A tyrosine on a strand of the target, an SH3 domain-containing protein from Streptomyces, lay at the centre of the site, with a second tyrosine and a phenylalanine completing an aromatic patch. The binder set against it was a nanobody. All structures and binding outcomes described here were computed, and none was measured.

Target sequence: MPRNRTRLAAAGLALVGAATMTGVAAGTAHAGASGFYVSLQPNSNVRTGPFVVARLLTNTGPTVDRFYMDGVCYLEGDRVTAGGYTTDIWYRGTVFDSASPATYRTAWVWGGNVNIGKDPSDSVDQC

Starting nanobody: DVQLQASGGGSVQAGGSLRLSCVASQNVSSFLMVGWYRQVPGSQRERVALIVRSTTHYAGSVEGRFTISRDNAKNSIYLQMNNLKPEDSAVYYCRAGSGPSYWGQGTQVTVSS

The two are predicted to dock like this:
């Protein structure tokens, strides 16, 4: 299965009416979408930096839709080609195992293994 | 265009309990991840509790005292906070997403000793 099989997070079918956000606190949180929550591709390395030689924190293993990322920012790191897709974009964030309490903070994942629409994602800024 | 409305904050004495609620404008079952964060003035917002599919993740400082839950029928995310401590005083925010993520407005929790 290509790594870009579902680069989109599950697109909820938006029913009805443009709801306008009003009354959102203008405090420290930015209004609208900030960051992303997506699944990671199976068999994907989770590393300490945006480089193929960076230490491995874990691998997502063979199970589809098991590991998820709360993505915070991106950098241009090592340029990687896999499954016919090439990018030098890597995302930093926290990676969660949905089958255990395991959490990997300050983790990096190559953009081709992050199920987000495009690289770099519009949902995050550069680090 | 997801809207999240957080409520249930207030003042409580140490050792007390509060339950925070967050109502979503869309089915909460469509979100990959839902959670609660908190922020003290002058500090960065920190993760308190998160649901990823069927698994929960807690900050160490709240584990055993706080419980996150989701009620798909009511489109709501909850945070039950027990044995509250002054260190738990903060503005609490709910968050949800499936791809892009969205924040609710804050609700103040104040715990007096």
């Amino acid at each position: 299965m290509p790594r870009n099989r579902t680069r989109l997070a599950a697109a909820g079918l938006a029913l009805v009416g443009a709801a306008t956000m009003t009354g959102v606190a203008a405090g420290t949180a930015h209004a609208g979408a900030s960051g992303f929550y997506v699944s990671l591709q199976p068999n994907s390395n989770v590393r300490t930096g945006p480089f193929v030689v960076a230490r491995l924190l874990t691998n997502t293993g063979p199970t589809v839709d098991r590991f998820y990322m709360d993505g915070v920012c991106y950098l241009e790191g090592d340029r990687v080609t896999a499954g016919g897709y090439t990018t030098d974009i890597w995302y930093r964030g926290t990676v969660f195992d949905s089958a255990s309490p395991a959490t990997y903070r300050t983790a990096w994942v190559w953009g081709g293994n992050v199920n987000i629409g495009k690289d770099p994602s519009d949902s995050v800024d550069q680090c | 265009d997801v809207q999240l409305q957080a409520s249930g904050g207030g003042s409580v004495q140490a050792g007390g309990s509060l339950r925070l609620s967050c109502v979503a404008s869309q089915n909460v079952s469509s979100f990959l991840m839902v959670g609660w964060y908190r922020q003290v003035p002058g500090s960065q917002r920190e993760r308190v509790a998160l649901i990823v599919r069927s698994t929960t993740h807690y900050a160490g400082s709240v584990e055993g005292r706080f419980t996150i839950s989701r009620d798909n029928a009511k489109n709501s995310i909850y945070l039950q906070m027990n044995n509250l401590k002054p260190e738990d005083s903060a503005v609490y925010y709910c968050r949800a997403g499936s791809g892009p993520s969205y924040w609710g407005q804050g609700t103040q929790v104040t715990v007096s000793s």

Numbering ran sequentially along each chain, without an antibody scheme. The central tyrosine, target Tyr37, met binder Met33, Leu50, Arg95, Gly99 and Ser101, as well as the binder's own framework Tyr37. Each variant was made from the best design so far, called the reference, and compared with it. Substitutions always refer to the binder.

The first variant was Val34→Thr + His57→Phe. Val34 in CDR1 had no steady target contact, while His57 in CDR2 lay against target Phe96 and Pro101 and hydrogen-bonded to Thr103 and the backbone of Asp97 and Pro101. The predicted consequence for complex formation was a loss. Phe57 touched target Phe96, Pro101 and Thr103 but made no hydrogen bonds, and binder Val52 and Arg53 also lost contacts.

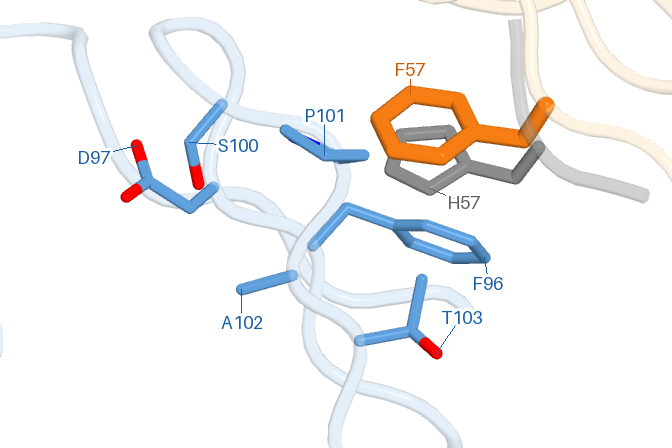
His57→Phe beside target Phe96, Pro101 and Thr103, with the old side chain gray, the new one orange and target residues blue. These views use one predicted model apiece and draw its polar contacts as dashes; the text counts only contacts that most of the models share.

His57→Phe was then tried alone, replacing the same hydrogen-bonding ring. It seemed to hurt predicted binding. Phe57 still met target Phe96 and Pro101, but the pose moved and binder Val52 and Arg53 left target Ser98. The added hydrophobicity apparently did not repay the lost hydrogen bonds in this setting.

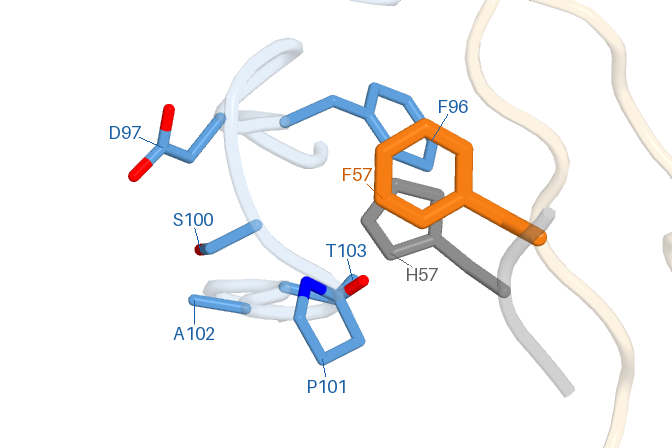
His57→Phe with target Phe96, Asp97, Pro101 and Thr103.

Leu32→Ile + His57→Phe added a change in CDR1, where Leu32 rested on target Tyr68. This yielded a binder predicted to grip more firmly, and it became the reference. In a shifted pose, Ile32 reached target Tyr37 and Val38 as well as Tyr68, Phe57 lay on Phe96 and Pro101, and binder Arg47 gained a salt bridge to target Asp70. Since Phe57 alone had been harmful, Ile32 made the difference, perhaps because its β-branched shape fitted the strand better.

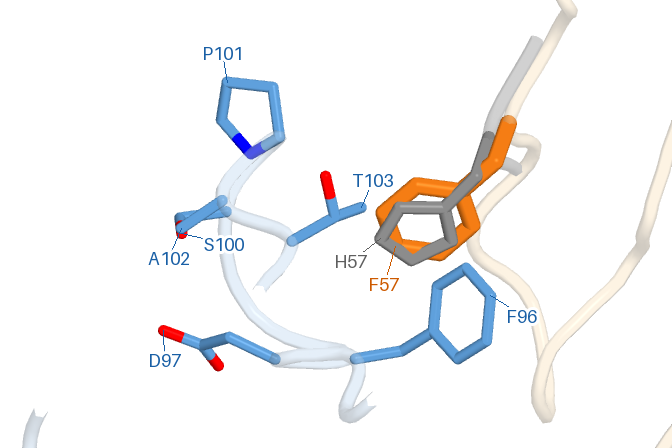
His57→Phe near target Phe96 and Pro101.

In Arg53→Ser + Ser101→Tyr, the old arginine had leaned on target Tyr68 and bonded to the Asp65 backbone, while the CDR3 serine had touched target Tyr37 and bonded to the Gly35 backbone. With this pair, the binder was predicted to grip far worse. No reliable pose emerged, so neither substitution could be singled out.

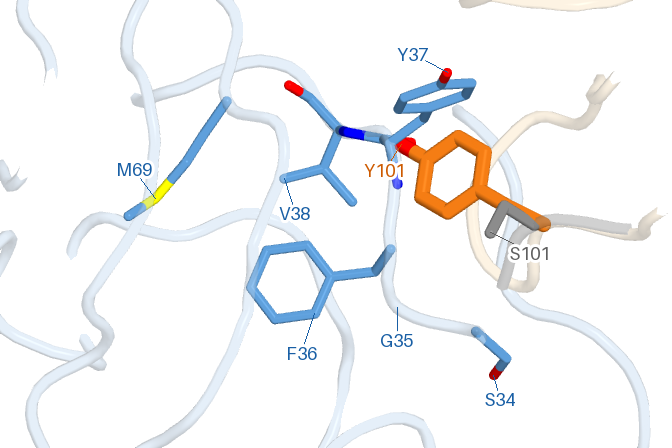
Ser101→Tyr laid onto the reference pose, near target Gly35, Phe36 and Tyr37.

Val34→Thr by itself altered a residue that now only grazed target Tyr37. Under this substitution, the modelled interface became weaker. Thr34 made no steady contact, and binder Ile32 lost its hold on target Tyr37. The effect was probably indirect, through the way position 34 supported CDR1.

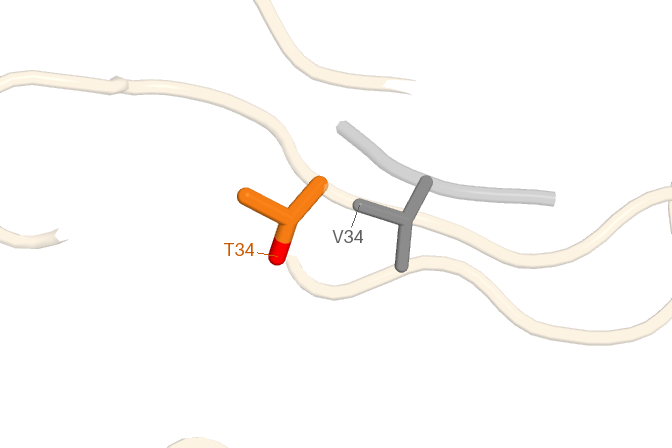
Val34→Thr, with no target residue near enough to draw.

Phe57→Arg + Gly97→Lys + Ser98→Lys replaced the ring on target Phe96 and Pro101 and two CDR3 residues that brushed target Tyr37. The computed result was a large loss in complex formation, with no dependable placement of the binder. Three added positive charges may have been poorly suited to a largely aromatic surface.

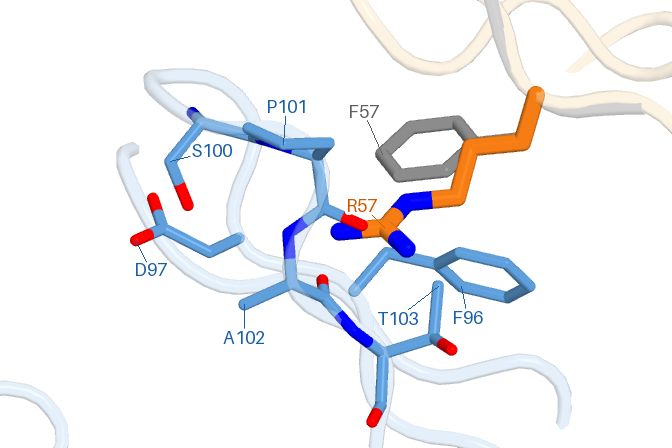
Phe57→Arg superimposed on the reference pose, beside target Phe96, Asp97 and Pro101.

Leu50→Arg + Arg53→Phe changed the leucine lying against target Tyr37 and Phe96 and the arginine at target Tyr68 and Asp65. The pair appeared to hurt predicted binding badly. New contacts could not be assigned, although burying a charge in the leucine's place was a plausible cost.

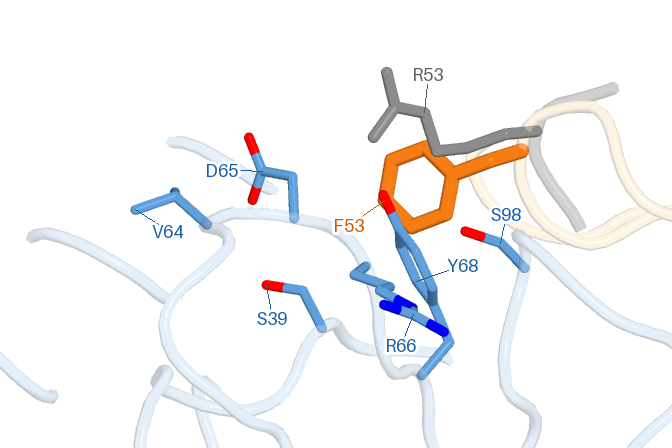
Arg53→Phe laid onto the reference pose, near target Asp65, Arg66 and Tyr68.

Met33→Leu + Arg95→Phe acted at the centre, where Met33 touched target Tyr37, Tyr68 and Phe96, and Arg95 lay on target Tyr37 while pairing with Asp70. The resulting binder was expected to hold far less firmly than the reference, and its pose was uncertain. Phenylalanine could not supply a salt bridge, and leucine may have lacked methionine's flexible reach.

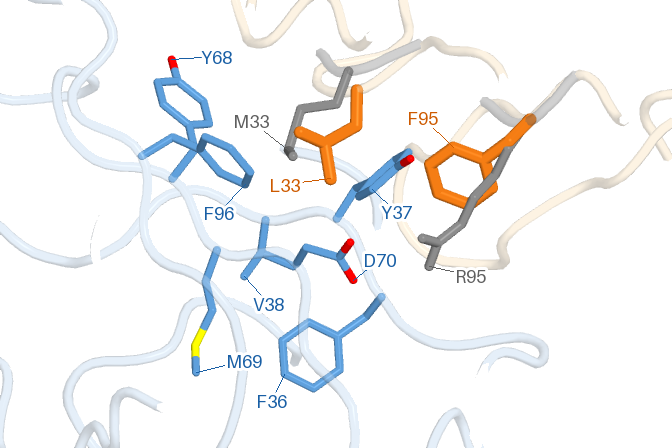
Met33→Leu + Arg95→Phe overlaid on the reference pose, among target Tyr37, Tyr68, Asp70 and Phe96.

Met33→Phe + Thr55→His + Pro100→His replaced that same methionine, a threonine bonded to the backbone of target Ser98, and a proline that skimmed target Gly35, Phe36, Ile116 and Ser123. With these substitutions, the predicted grip was much worse. No trustworthy pose remained, so crowding by the larger rings was only a possible explanation.

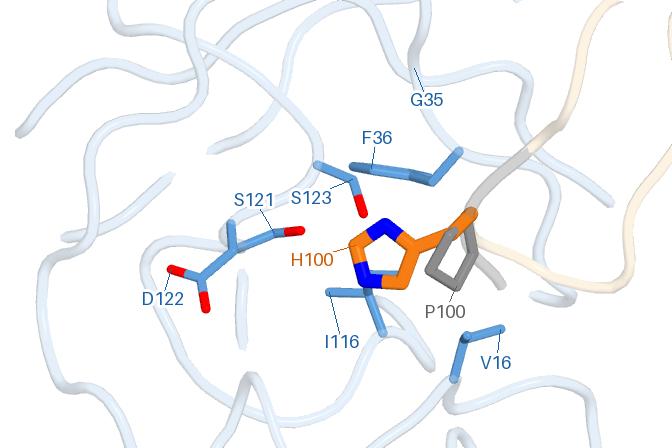
Pro100→His laid onto the reference pose, near target Gly35, Phe36, Ile116 and Ser123.

Leu50→Phe + Thr55→Gln enlarged the residue on target Tyr37 and Phe96 and the one on target Ser98. Under this pair, the interface was predicted to become far weaker, and the binder could not be placed with confidence. Either position may have had little room for a larger side chain.

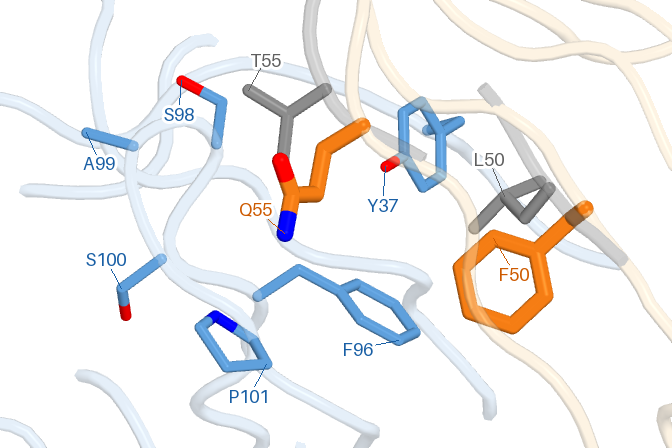
Leu50→Phe + Thr55→Gln with target Tyr37, Phe96 and Ser98.

Val52→Thr + Ser101→Phe changed a valine resting on target Tyr68 and Phe96, along with the serine bonded to target Gly35. The predicted consequence was a large loss of binding, without a reliable pose. Both variants with a ring at position 101 had thus fared badly, which suggested a need for something small there, though each carried another substitution.

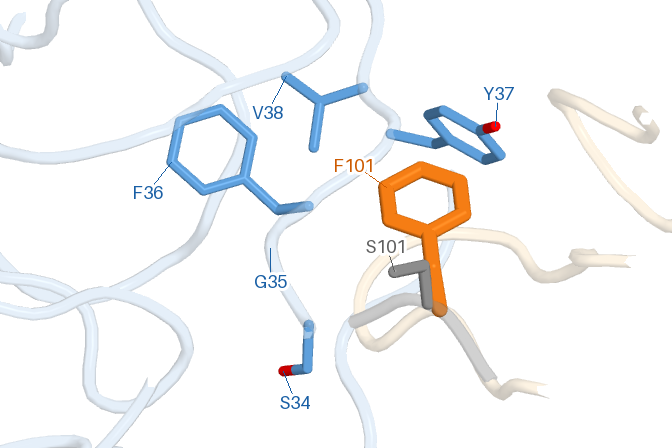
Ser101→Phe superimposed on the reference pose, beside target Ser34, Gly35 and Tyr37.

Val52→Ala + Arg53→Gly + Pro100→Gly trimmed two CDR2 side chains on target Tyr68 and removed the proline near target Phe36. The trio seemed to help predicted binding and was carried forward in the new reference. Ala52 kept Tyr68, while both glycines made only glancing contacts. The pose shifted, bringing binder Ile32 onto target Ser39 and binder Met33 onto target Met69 and Asp70, although Ile32 left target Tyr37 and binder Ser101 lost its bonds to Gly35. Smaller, more flexible residues may have let CDR1 settle closer, but no single substitution could be credited.

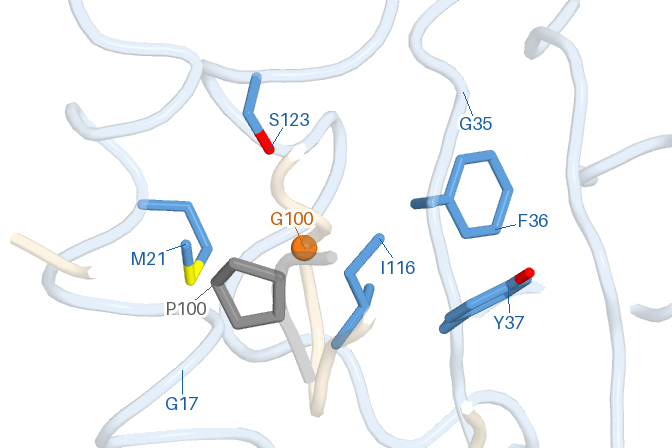
Pro100→Gly near target Met21, Phe36 and Tyr37.

Ser98→Asn altered a CDR3 residue in light contact with target Tyr37. It yielded a binder predicted to grip more firmly, which became the reference. Asn98 only brushed target Arg5 and Tyr37, but binder Ser101 regained a hydrogen bond to the target's Gly35 backbone. The benefit may therefore have come through loop shape.

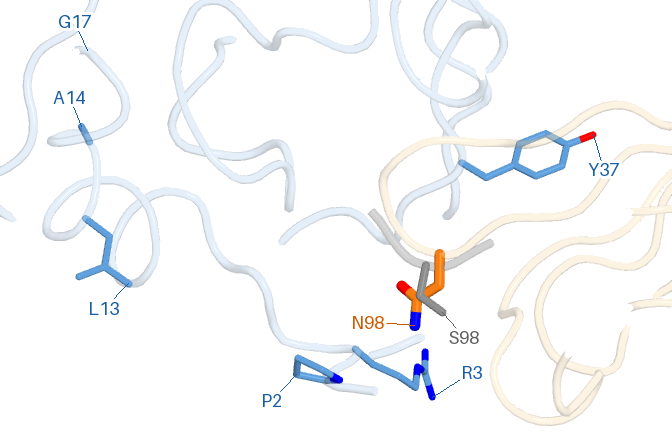
Ser98→Asn with target Pro2, Arg3 and Tyr37.

Ser30→Ala + Ser101→Gly removed two hydroxyls. Ser30 had no steady target contact, whereas Ser101 bonded to the backbone of target Ser34 and Gly35 and lay against Tyr37. With both gone, the modelled binder gripped worse. The pose moved, and Gly101 merely skimmed target Gly32, Gly35 and Phe36, suggesting that the lost bonds mattered.

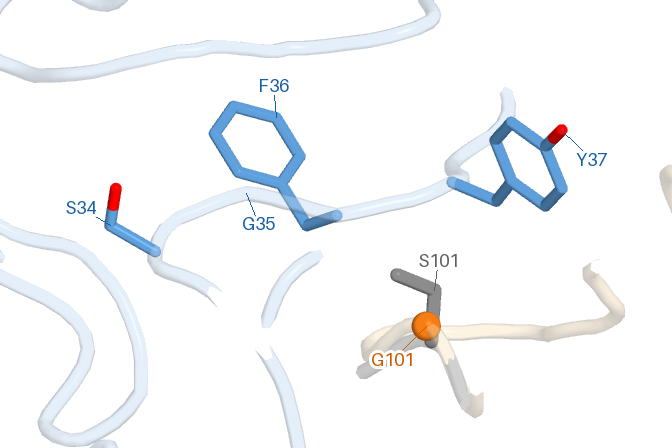
Ser101→Gly beside target Ser34, Gly35, Phe36 and Tyr37.

Ser101→Gly alone replaced the same backbone-binding serine and left Ser30 intact. Under this substitution, the predicted interface became weaker. The pose again shifted and the hydrogen bonds vanished. Small size was evidently not enough at position 101, where the hydroxyl probably helped anchor CDR3.

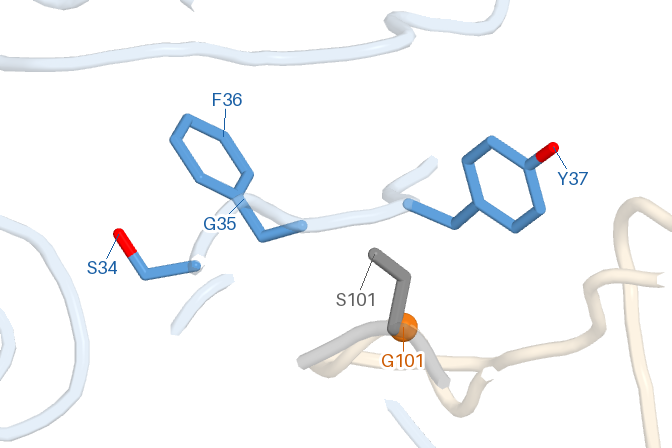
Ser101→Gly alongside the target stretch from Ser34 to Tyr37.

Val34→Trp + Asn98→Trp put large rings at two positions that lightly touched target Tyr37. The computed effect on complex formation was a large loss. Both tryptophans still only grazed that tyrosine; binder Arg47 gained contact with target Thr94, and binder Ser101 lost a bond to Gly35. These modest contact changes did not explain the size of the loss.

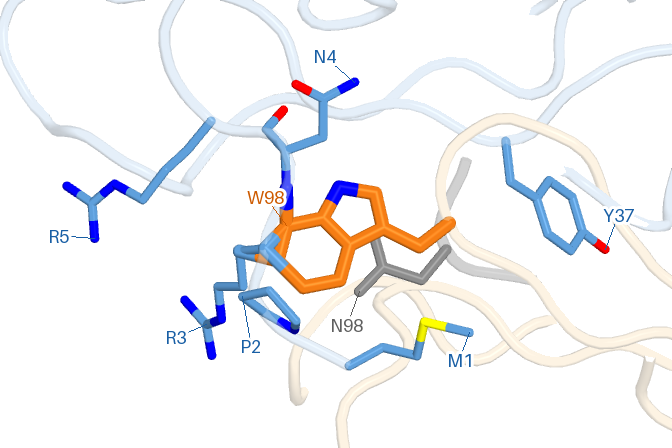
Asn98→Trp near target Arg3, Arg5 and Tyr37.

The best design overall carried Leu32→Ile + Val52→Ala + Arg53→Gly + His57→Phe + Ser98→Asn + Pro100→Gly. It was predicted to bind far better than the starting nanobody, with a confidently modelled interface.

Final sequence: DVQLQASGGGSVQAGGSLRLSCVASQNVSSFIMVGWYRQVPGSQRERVALIAGSTTFYAGSVEGRFTISRDNAKNSIYLQMNNLKPEDSAVYYCRAGNGGSYWGQGTQVTVSS

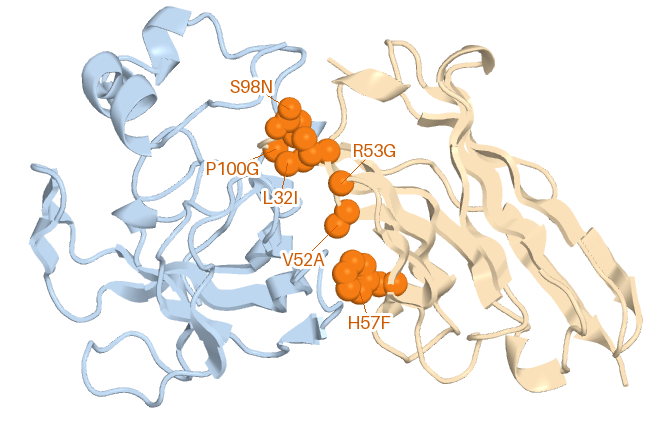
The whole final complex, with the target pale blue, the binder pale orange and the side chains that differ from the start as orange spheres.

The predictions favored a binder that covered target Tyr37, Tyr68 and Phe96 with medium-sized hydrophobic side chains: Ile32, Met33 and Leu50. Binder Phe57 extended that cover to target Pro101, but was part of a gain only alongside Ile32. Polar contacts surrounded this core. Binder Arg47, Arg95 and Tyr37 engaged target Asp70, while binder Thr55, Gly99, Ser101 and Trp103 bonded to the target's backbone.

The predictions also favored small residues at binder positions 52, 53 and 100 as a group, asparagine at 98, and keeping valine at 34 and serine at 101. They disfavored threonine at 34 and glycine at 101. On the less direct evidence of combined substitutions, they also argued against replacing Arg95, adding positive charge around the aromatic patch, or placing bulky rings at positions 33, 34, 50, 98 and 101.